# Fitting a nanobody to a DUF2442 protein

How does a binder cover a surface where greasy and charged side chains lie side by side? This site on a DUF2442 domain-containing protein from Bacillota consists largely of strands bearing leucine, isoleucine and valine among acidic residues and arginines. Burying nonpolar groups is generally favorable, but stripping water from their charged neighbors is costly unless the binder supplies polar partners.

Target sequence: MTGDIVRAQPLEDTILEIEYENGEVRVVNITPFLKGSLFEPLKNDSFFRKVFVNEETGTITWPNGADLCPDVLYMHSVPVSYTQKTGRVHRSSSKTGRVQP

Starting nanobody: QVQLQESGGGLVQAGSSLRLACAATGSTFNIRYMGWYRQAPGKQRGMVAIIASGGGTLYADSVKGRFTISRDNAKNTVYLQMNSLKPEDTATYYCHAIQLLGSSPPRPPDGYWGQGTQVTVSS

Modelled complex:
């Protein structure tokens, strides 16, 4: 099972870049999931771009309540990078001050 | 700014192959995604394929198995090998790049488009 999604970034059209809590970054096309009345509004670009992460559930969500399961997204996505290993990042690095001997 | 220049379009018969190329120039740091979108007359533009700088690829279902996207990161160039072309592949093909600048002030990803190259597949 995948972990939670911690970041979602709309790219172009219905393409999302998503980051999982383990730092894995993947890209997925949402078009196959646009079925039924709850998901129809996502075909509008401005509404699609209102996606956000629900930090309580670890899912991505739109303002009308549509959401997508992290495991389903993972299965339809392709890997693109790892934030902690390949990116040039200094965020959260040890910021917490936690000591791990 | 990023400038994108496509090449390789043309008129071919069904079943033929074409290879598109797109070179990015200008401020090309951190172009995380490059890809191809296409638009037929009267239709909305749709994703064909994208490739991340790390090599991950995503394809539209209608082109899987027939099209292959590849990328030369040193040249900031993306290629689309199109095999087994069908009349329904007829469209203007647009190169697209998405830039994410890590050290610049945060902003929405910058998306850049080429001028487009026409691919016409006759039966």
């Amino acid at each position: 099972m995948t972990g939670d999604i911690v970041r979602a970034q709309p790219l172009e059209d219905t393409i999302l870049e998503i980051e999982y809590e383990n730092g894995e970054v993947r890209v997925v096309n949402i078009t196959p999931f646009l079925k039924g009345s709850l998901f129809e509004p996502l075909k509008n670009d401005s509404f699609f771009r209102k996606v956000f992460v629900n930090e309580e559930t670890g899912t991505i969500t739109w303002p009308n309540g549509a959401d997508l399961c992290p495991d389903v997204l993972y299965m339809h996505s392709v890997p693109v990078s790892y934030t902690q290993k390949t990116g040039r990042v200094h965020r959260s690095s040890s910021k917490t001050g936690r000591v791990q001997p | 700014q990023v400038q994108l220049q496509e090449s390789g379009g043309g008129l071919v018969q069904a079943g033929s192959s074409l290879r598109l190329a797109c070179a990015a120039t200008g401020s090309t740091f951190n172009i995380r995604y490059m890809g191809w979108y296409r638009q037929a007359p009267g239709k909305q533009r749709g994703m064909v394929a994208i490739i991340a700088s790390g090599g991950g690829t995503l394809y539209a279902d209608s082109v899987k198995g027939r099209f292959t996207i590849s990328r030369d990161n040193a040249k900031n160039t993306v290629y689309l090998q199109m095999n087994s072309l069908k009349p329904e592949d007829t469209a203007t093909y647009y190169c697209h790049a998405i830039q994410l600048l890590g050290s610049s002030p945060p902003r929405p990803p910058d998306g850049y488009w080429g001028q487009g190259t026409q691919v016409t597949v006759s039966s």

All structures and changes in binding here come from computation, not experiment. Numbering runs sequentially along each chain and follows no antibody scheme. Target residues are always labelled as such, and all others belong to the nanobody.

The starting design uses all three binding loops (CDR1, CDR2 and CDR3) and part of its framework, with R32 pairing with target E17 and R45 with target E12 and D13. Each mutant is compared with the template, the best design so far.

## Mutant 1

What happens with I to W at position 98 and L to Y at position 100, both in CDR3?

Result: The pair is predicted to be strongly deleterious. In the template, I98 rests against target L11 and L100 grazes target E17. The mutant has no reliable bound structure, so crowding by the larger rings is only a possible explanation. The starting design remains the template.

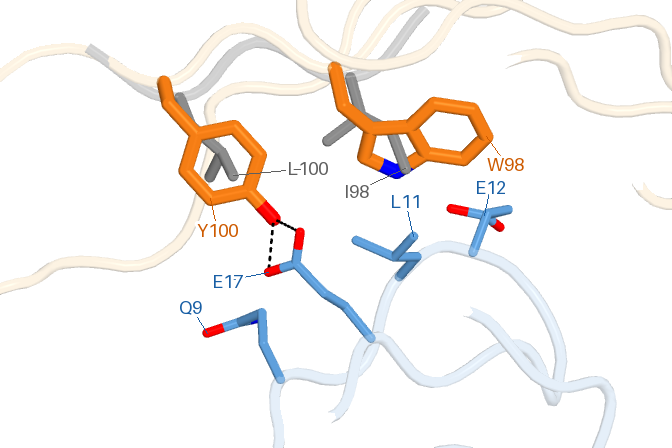
I to W at position 98 and L to Y at position 100 are overlaid on the template pose near target Q9, L11, E12 and E17, with old side chains gray, new ones orange and target residues blue. In every panel, a dashed line is a polar contact in that particular model; only those that persist from model to model count as bonds in the text.

## Mutant 2

What follows from Y to D at position 33 in CDR1 and A to I at position 52 in CDR2?

Result: This mutant is predicted to be deleterious and is not kept. Y33 originally covers target L11, E17 and V27 and hydrogen-bonds to that glutamate, while A52 meets target V80. The nanobody now sits differently, with D33 against target V78 and I52 against target I15. Repulsion between aspartate and target E17 may contribute to the move.

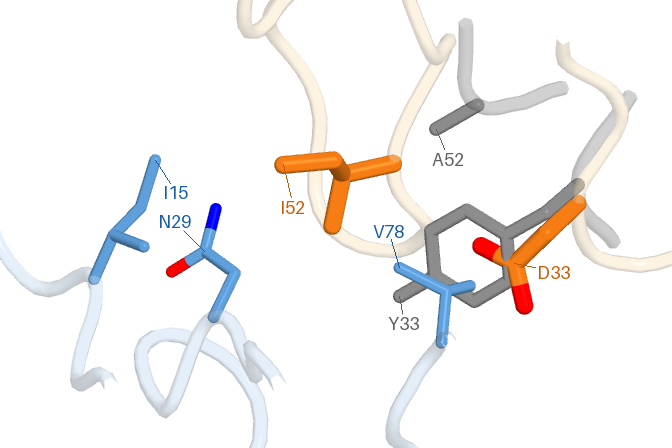
Y to D at position 33 and A to I at position 52 appear near target I15, N29 and V78, with the old binder overlaid on the new pose.

## Mutant 3

How does CDR2 respond to G to F at position 56 and L to T at position 58?

Result: The predicted effect is strongly deleterious, and the template stands. G56 had brushed target P79, and L58 had lain against target V28 and V78. No dependable pose emerges. Threonine may cover the valines poorly, or the loop may need glycine's flexibility.

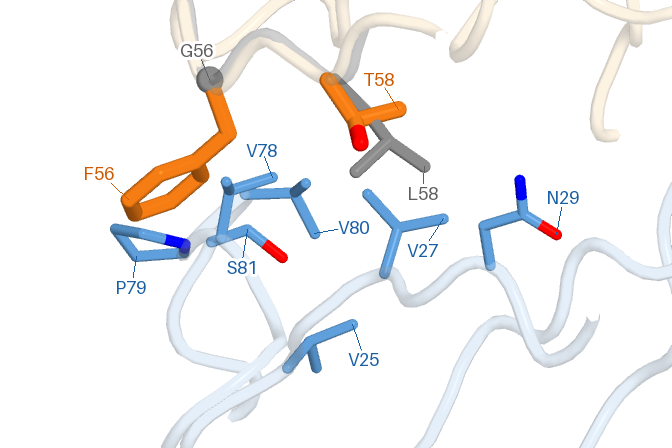
G to F at position 56 and L to T at position 58 are overlaid on the template pose near target V27, V78, P79 and V80.

## Mutant 4

What about I to V at position 50 in CDR2 with L to N at position 100 in CDR3?

Result: Together they are predicted to be strongly deleterious, and both are dropped. The template's I50 presses on target I15, while L100 only skims target E17. Valine is a carbon shorter and could loosen the nonpolar fit, but the mutant cannot be placed well enough to tell.

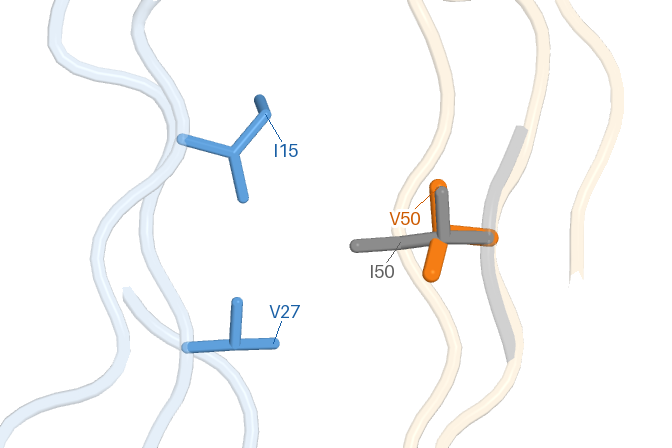
I to V at position 50 is overlaid on the template pose beside target I15 and V27.

## Mutant 5

What comes of Y to Q at position 33 in CDR1 and G to M at position 56 in CDR2?

Result: The combination is predicted to be severely deleterious, leaving the template unchanged. Glutamine can form hydrogen bonds but lacks the ring that Y33 lays over target L11 and V27, and methionine adds bulk near target P79. Either could matter, though there is no trustworthy complex to inspect.

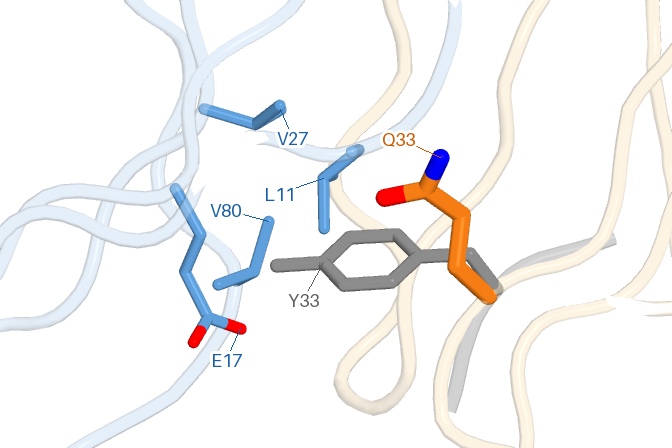
Y to Q at position 33 is overlaid on the template pose among target L11, E17, V27 and V80.

## Mutant 6

How do T to A at position 57 in CDR2 and L to I at position 100 in CDR3 fare?

Result: They are predicted to be beneficial, and both enter the template. Before and after, position 57 makes only glancing contact with target V78, as does position 100 with target E17. Elsewhere, Y33 gains contact with target V80. The contacts at the replaced positions do not explain the gain.

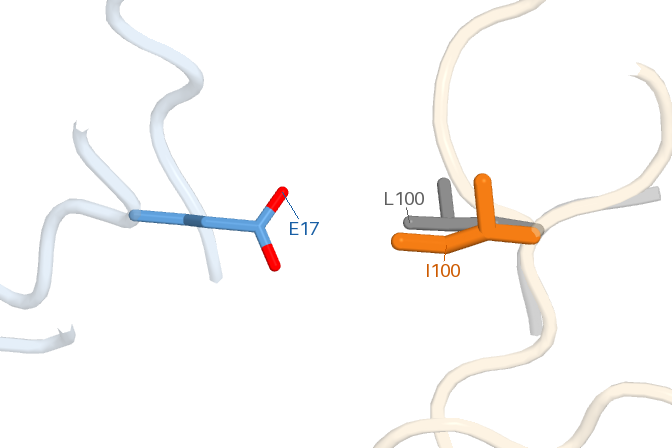
L to I at position 100 is shown beside target E17.

## Mutant 7

What is the effect of I to F at position 100 and G to K at position 111, both in CDR3?

Result: This mutant is predicted to be beneficial and becomes the template. Where isoleucine hardly reached the target, F100 lies against target Q9 and L11. G111 had no lasting contact, whereas K111 forms a salt bridge with target E12 and a hydrogen bond to the backbone of target L11, although it approaches the positive target R49. H96 gains a hydrogen bond to target E12, and Y33 loses contact with target V27 and V80. Both the added packing and the charge pairing plausibly help.

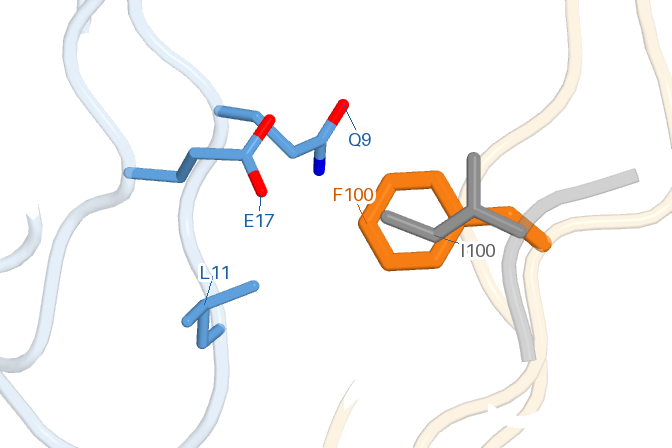
I to F at position 100 is shown with target Q9, L11 and E17.

## Mutant 8

What do Y to W at position 33 in CDR1 and G to K at position 56 in CDR2 do?

Result: They are predicted to be strongly deleterious, and neither is retained. No credible pose is found. Tryptophan is aromatic but larger, and lacks the hydroxyl with which tyrosine can bond to target E17. Lysine may also fit poorly where glycine skirted target P79 and V80.

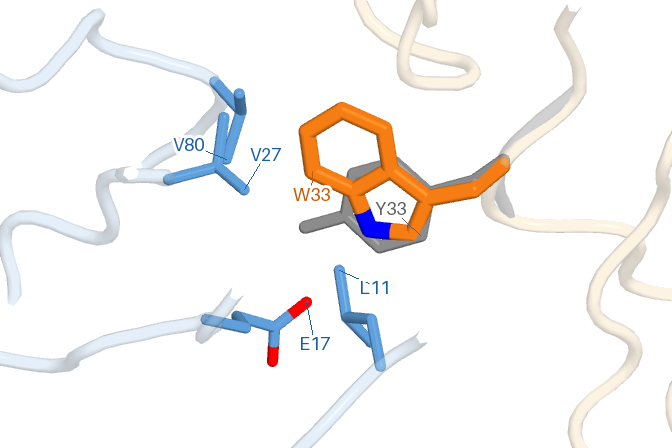
Y to W at position 33 is overlaid on the template pose near target L11, E17, V27 and V80.

## Mutant 9

How does CDR3 take L to Y at position 101 and K to R at position 111?

Result: The prediction is beneficial, and both replacements carry forward. Position 101 has no persistent target contact in either form. R111 keeps the salt bridge to target E12 and gives up the backbone bond to target L11, but now lies against target R49. Y33 also regains target V27. The flat charged groups of arginines can stack despite their like charge, which may help here, though an indirect effect of Y101 remains possible.

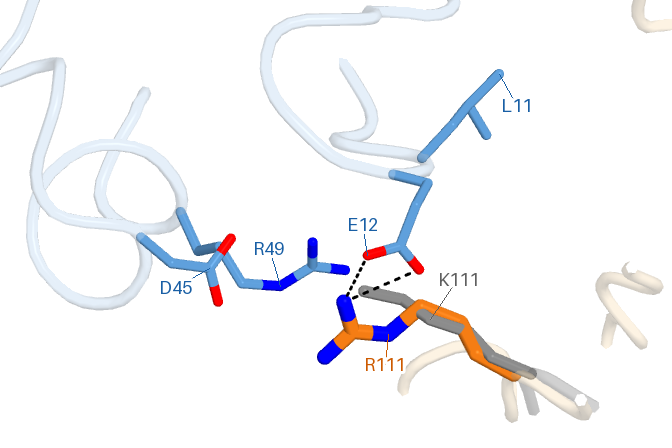
K to R at position 111 is shown with target L11, E12, D45 and R49.

## Mutant 10

What if CDR3 now receives F to I at position 100 and R to K at position 111?

Result: This double reversal is predicted to be strongly deleterious and is discarded. F100 had covered target Q9, L11 and E17, while I100 merely brushes the last two. K111 recovers the backbone bond to target L11 but no longer rests on target R49. The lost packing seems to outweigh both that bond and a regained contact between L58 and target V28.

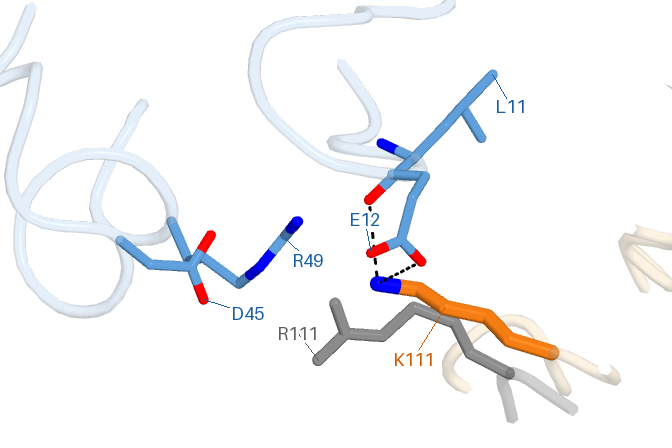
R to K at position 111 is shown near target L11, E12, D45 and R49.

## Mutant 11

What follows from I to L at position 98 and R to Y at position 111, both in CDR3?

Result: A strongly deleterious effect is predicted, so the template stays. Position 98 still meets target L11. Y111 contacts target L11 and E12 and hydrogen-bonds to target R49 and the backbone of target P10 and L11. However, target E12 loses its salt bridges to R111 and R45 and its hydrogen bond to H96, and R45 also parts from target D13. The new neutral contacts apparently cannot make up for leaving these acids without charged partners.

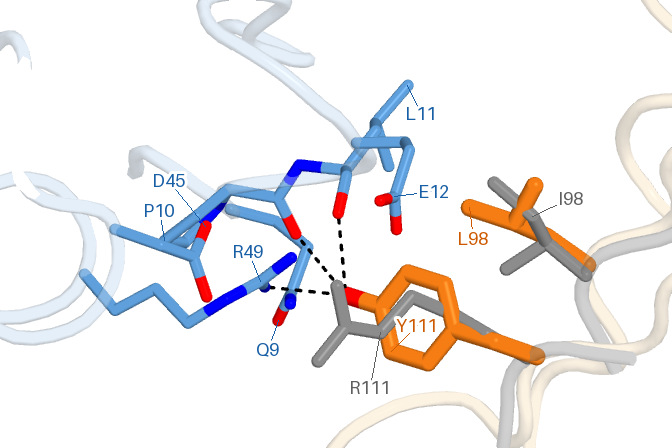
I to L at position 98 and R to Y at position 111 are shown with target P10, L11, E12 and R49.

## Mutant 12

How do L to I at position 58 in CDR2 and H to K at position 96 in CDR3 fare?

Result: The pair is predicted to be highly deleterious and is set aside. In the template, L58 touches target V78, while H96 both rests on and hydrogen-bonds to target E12. The mutant's placement is uncertain. Lysine may have the wrong shape despite its complementary charge, or isoleucine's branching may disturb CDR2.

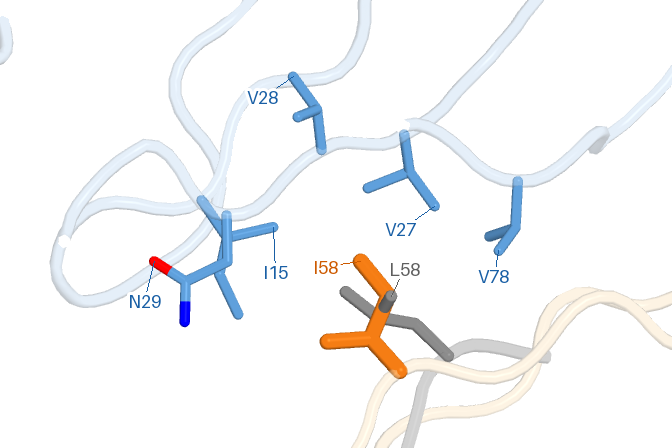
L to I at position 58 is overlaid on the template pose near target V27, V28, N29 and V78.

## Mutant 13

What happens with F to S at position 29 in CDR1 and R to K at position 111 in CDR3?

Result: These replacements are predicted to be deleterious, and the template holds. Neither residue at position 29 steadily touches the target. K111 still pairs with target E12 but loses the packing against target R49, and R45 loses its bridge to target D13. Added packing by R32 on target E17 and L58 on target V28 does not appear to compensate. This fits a preference for arginine at 111, although serine could also unsettle CDR1.

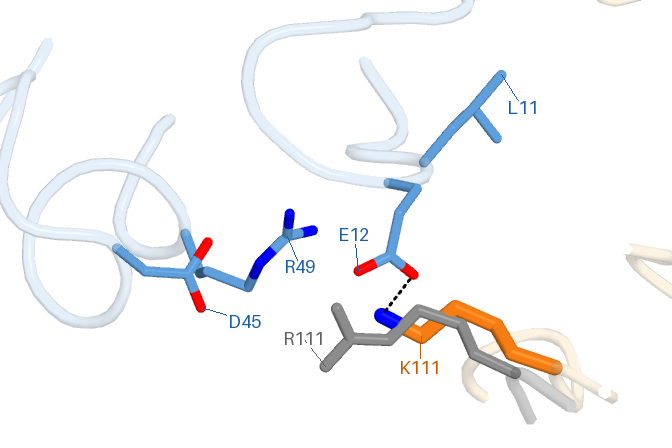
R to K at position 111 appears among target L11, E12, D45 and R49.

## Mutant 14

What comes of F to I at position 100 and R to G at position 111 in CDR3?

Result: The mutant is predicted to be strongly deleterious and goes no further. I100 only skims the surface that the ring covered, and G111 offers target E12 no partner. H96 also lets go of target E12, and R45 loses its bridge to target D13. R32 and Y33 gain contact with target V80, but the weakened network around the acids probably matters more.

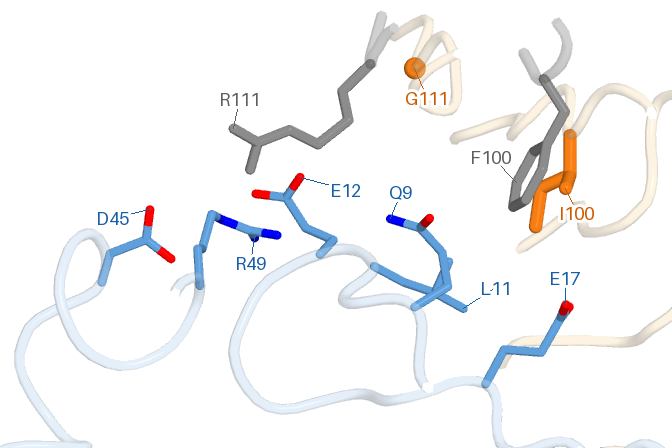
F to I at position 100 and R to G at position 111 are shown with target Q9, L11, E12, E17 and R49.

## Mutant 15

What about G to Y at position 56 in CDR2 with P to V at position 109 in CDR3?

Result: The predicted outcome is strongly deleterious, so neither is adopted. Y56 settles against target P79 and V80, which glycine scarcely reached. Meanwhile, the close contact of P109 with target Q9 gives way to a light touch of V109 on target Q9 and R49. Glycine and proline both have unusual backbone preferences, so altered loop shape may cost more than the new packing returns.

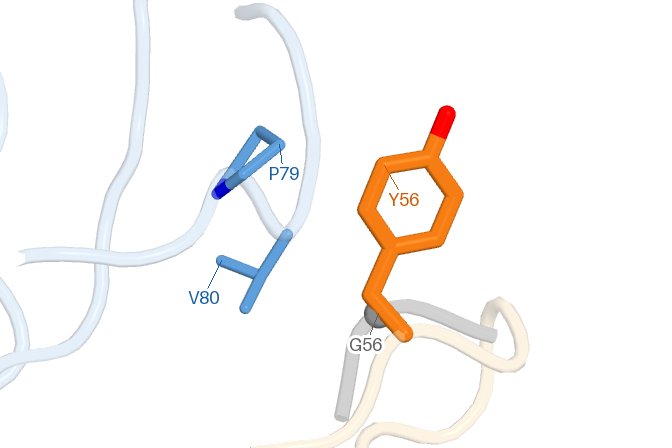
G to Y at position 56 is shown beside target P79 and V80.

## Mutant 16

What is the effect of L to F at position 58 in CDR2 and H to K at position 96 in CDR3?

Result: Together they are predicted to be severely deleterious, and the template is kept. With no reliable pose, the fate of the contacts with target V78 and E12 is unknown. K96 is shared with mutant 12, which casts suspicion on it, but both mutants also remove L58.

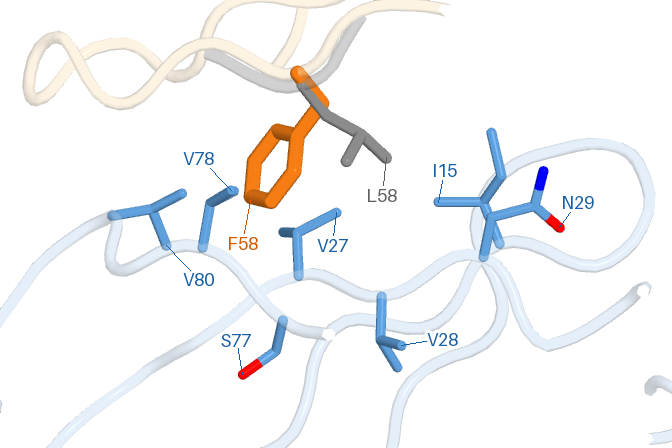
L to F at position 58 is overlaid on the template pose near target V27, V28, N29 and V78.

## Mutant 17

How does CDR1 respond to R to A at position 32 and Y to F at position 33?

Result: The change is predicted to be strongly deleterious and is rejected. Alanine cannot form the salt bridge of R32 to target E17, and phenylalanine lacks the hydroxyl for bonding to the same acid. Losing both partners plausibly outweighs any relief of repulsion from target R7, although no dependable structure confirms this.

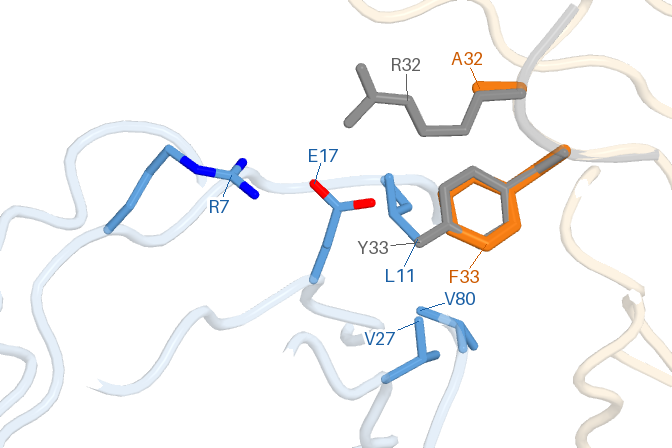
R to A at position 32 and Y to F at position 33 are overlaid on the template pose near target R7, L11, E17 and V27.

## Which design comes out best?

Mutant 9 does, and its predicted binding is far better than that of the starting design. It carries T to A at position 57, L to F at position 100, L to Y at position 101 and G to R at position 111.

Final sequence: QVQLQESGGGLVQAGSSLRLACAATGSTFNIRYMGWYRQAPGKQRGMVAIIASGGGALYADSVKGRFTISRDNAKNTVYLQMNSLKPEDTATYYCHAIQFYGSSPPRPPDRYWGQGTQVTVSS

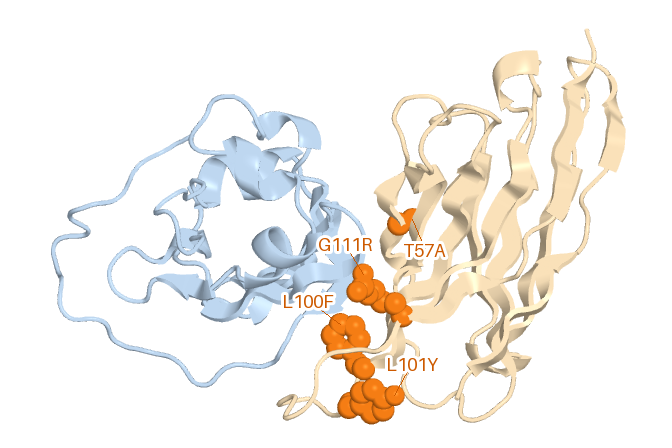
The whole final complex is shown with the target pale blue, the binder pale orange and side chains that differ from the start as orange spheres.

## What does this target want from a binder?

The predictions favor partners for the target's acids, set beside close nonpolar packing. Because replacements come in pairs, preferences at single positions are inferences.

Around target E12 and D13, the favored arrangement uses framework R45, a hydrogen-bonding H96 and a positive residue at 111, preferably arginine, with framework Y37 and W113 packed alongside. Target E17 is served by the charge of R32 and the hydroxyl of Y33. Target L11 is covered by Y33, aliphatic I98 and an aromatic ring at 100. Nonpolar M47 and I50 meet target I15, while A52 and L58 meet target V80 and V78, respectively.

The predictions disfavor mutants that replace Y33, L58 or H96, remove the charge at 111, shrink F100 or put a large side chain in place of G56. Extra contacts appear to be a poor trade when they cost the target's acidic residues their partners.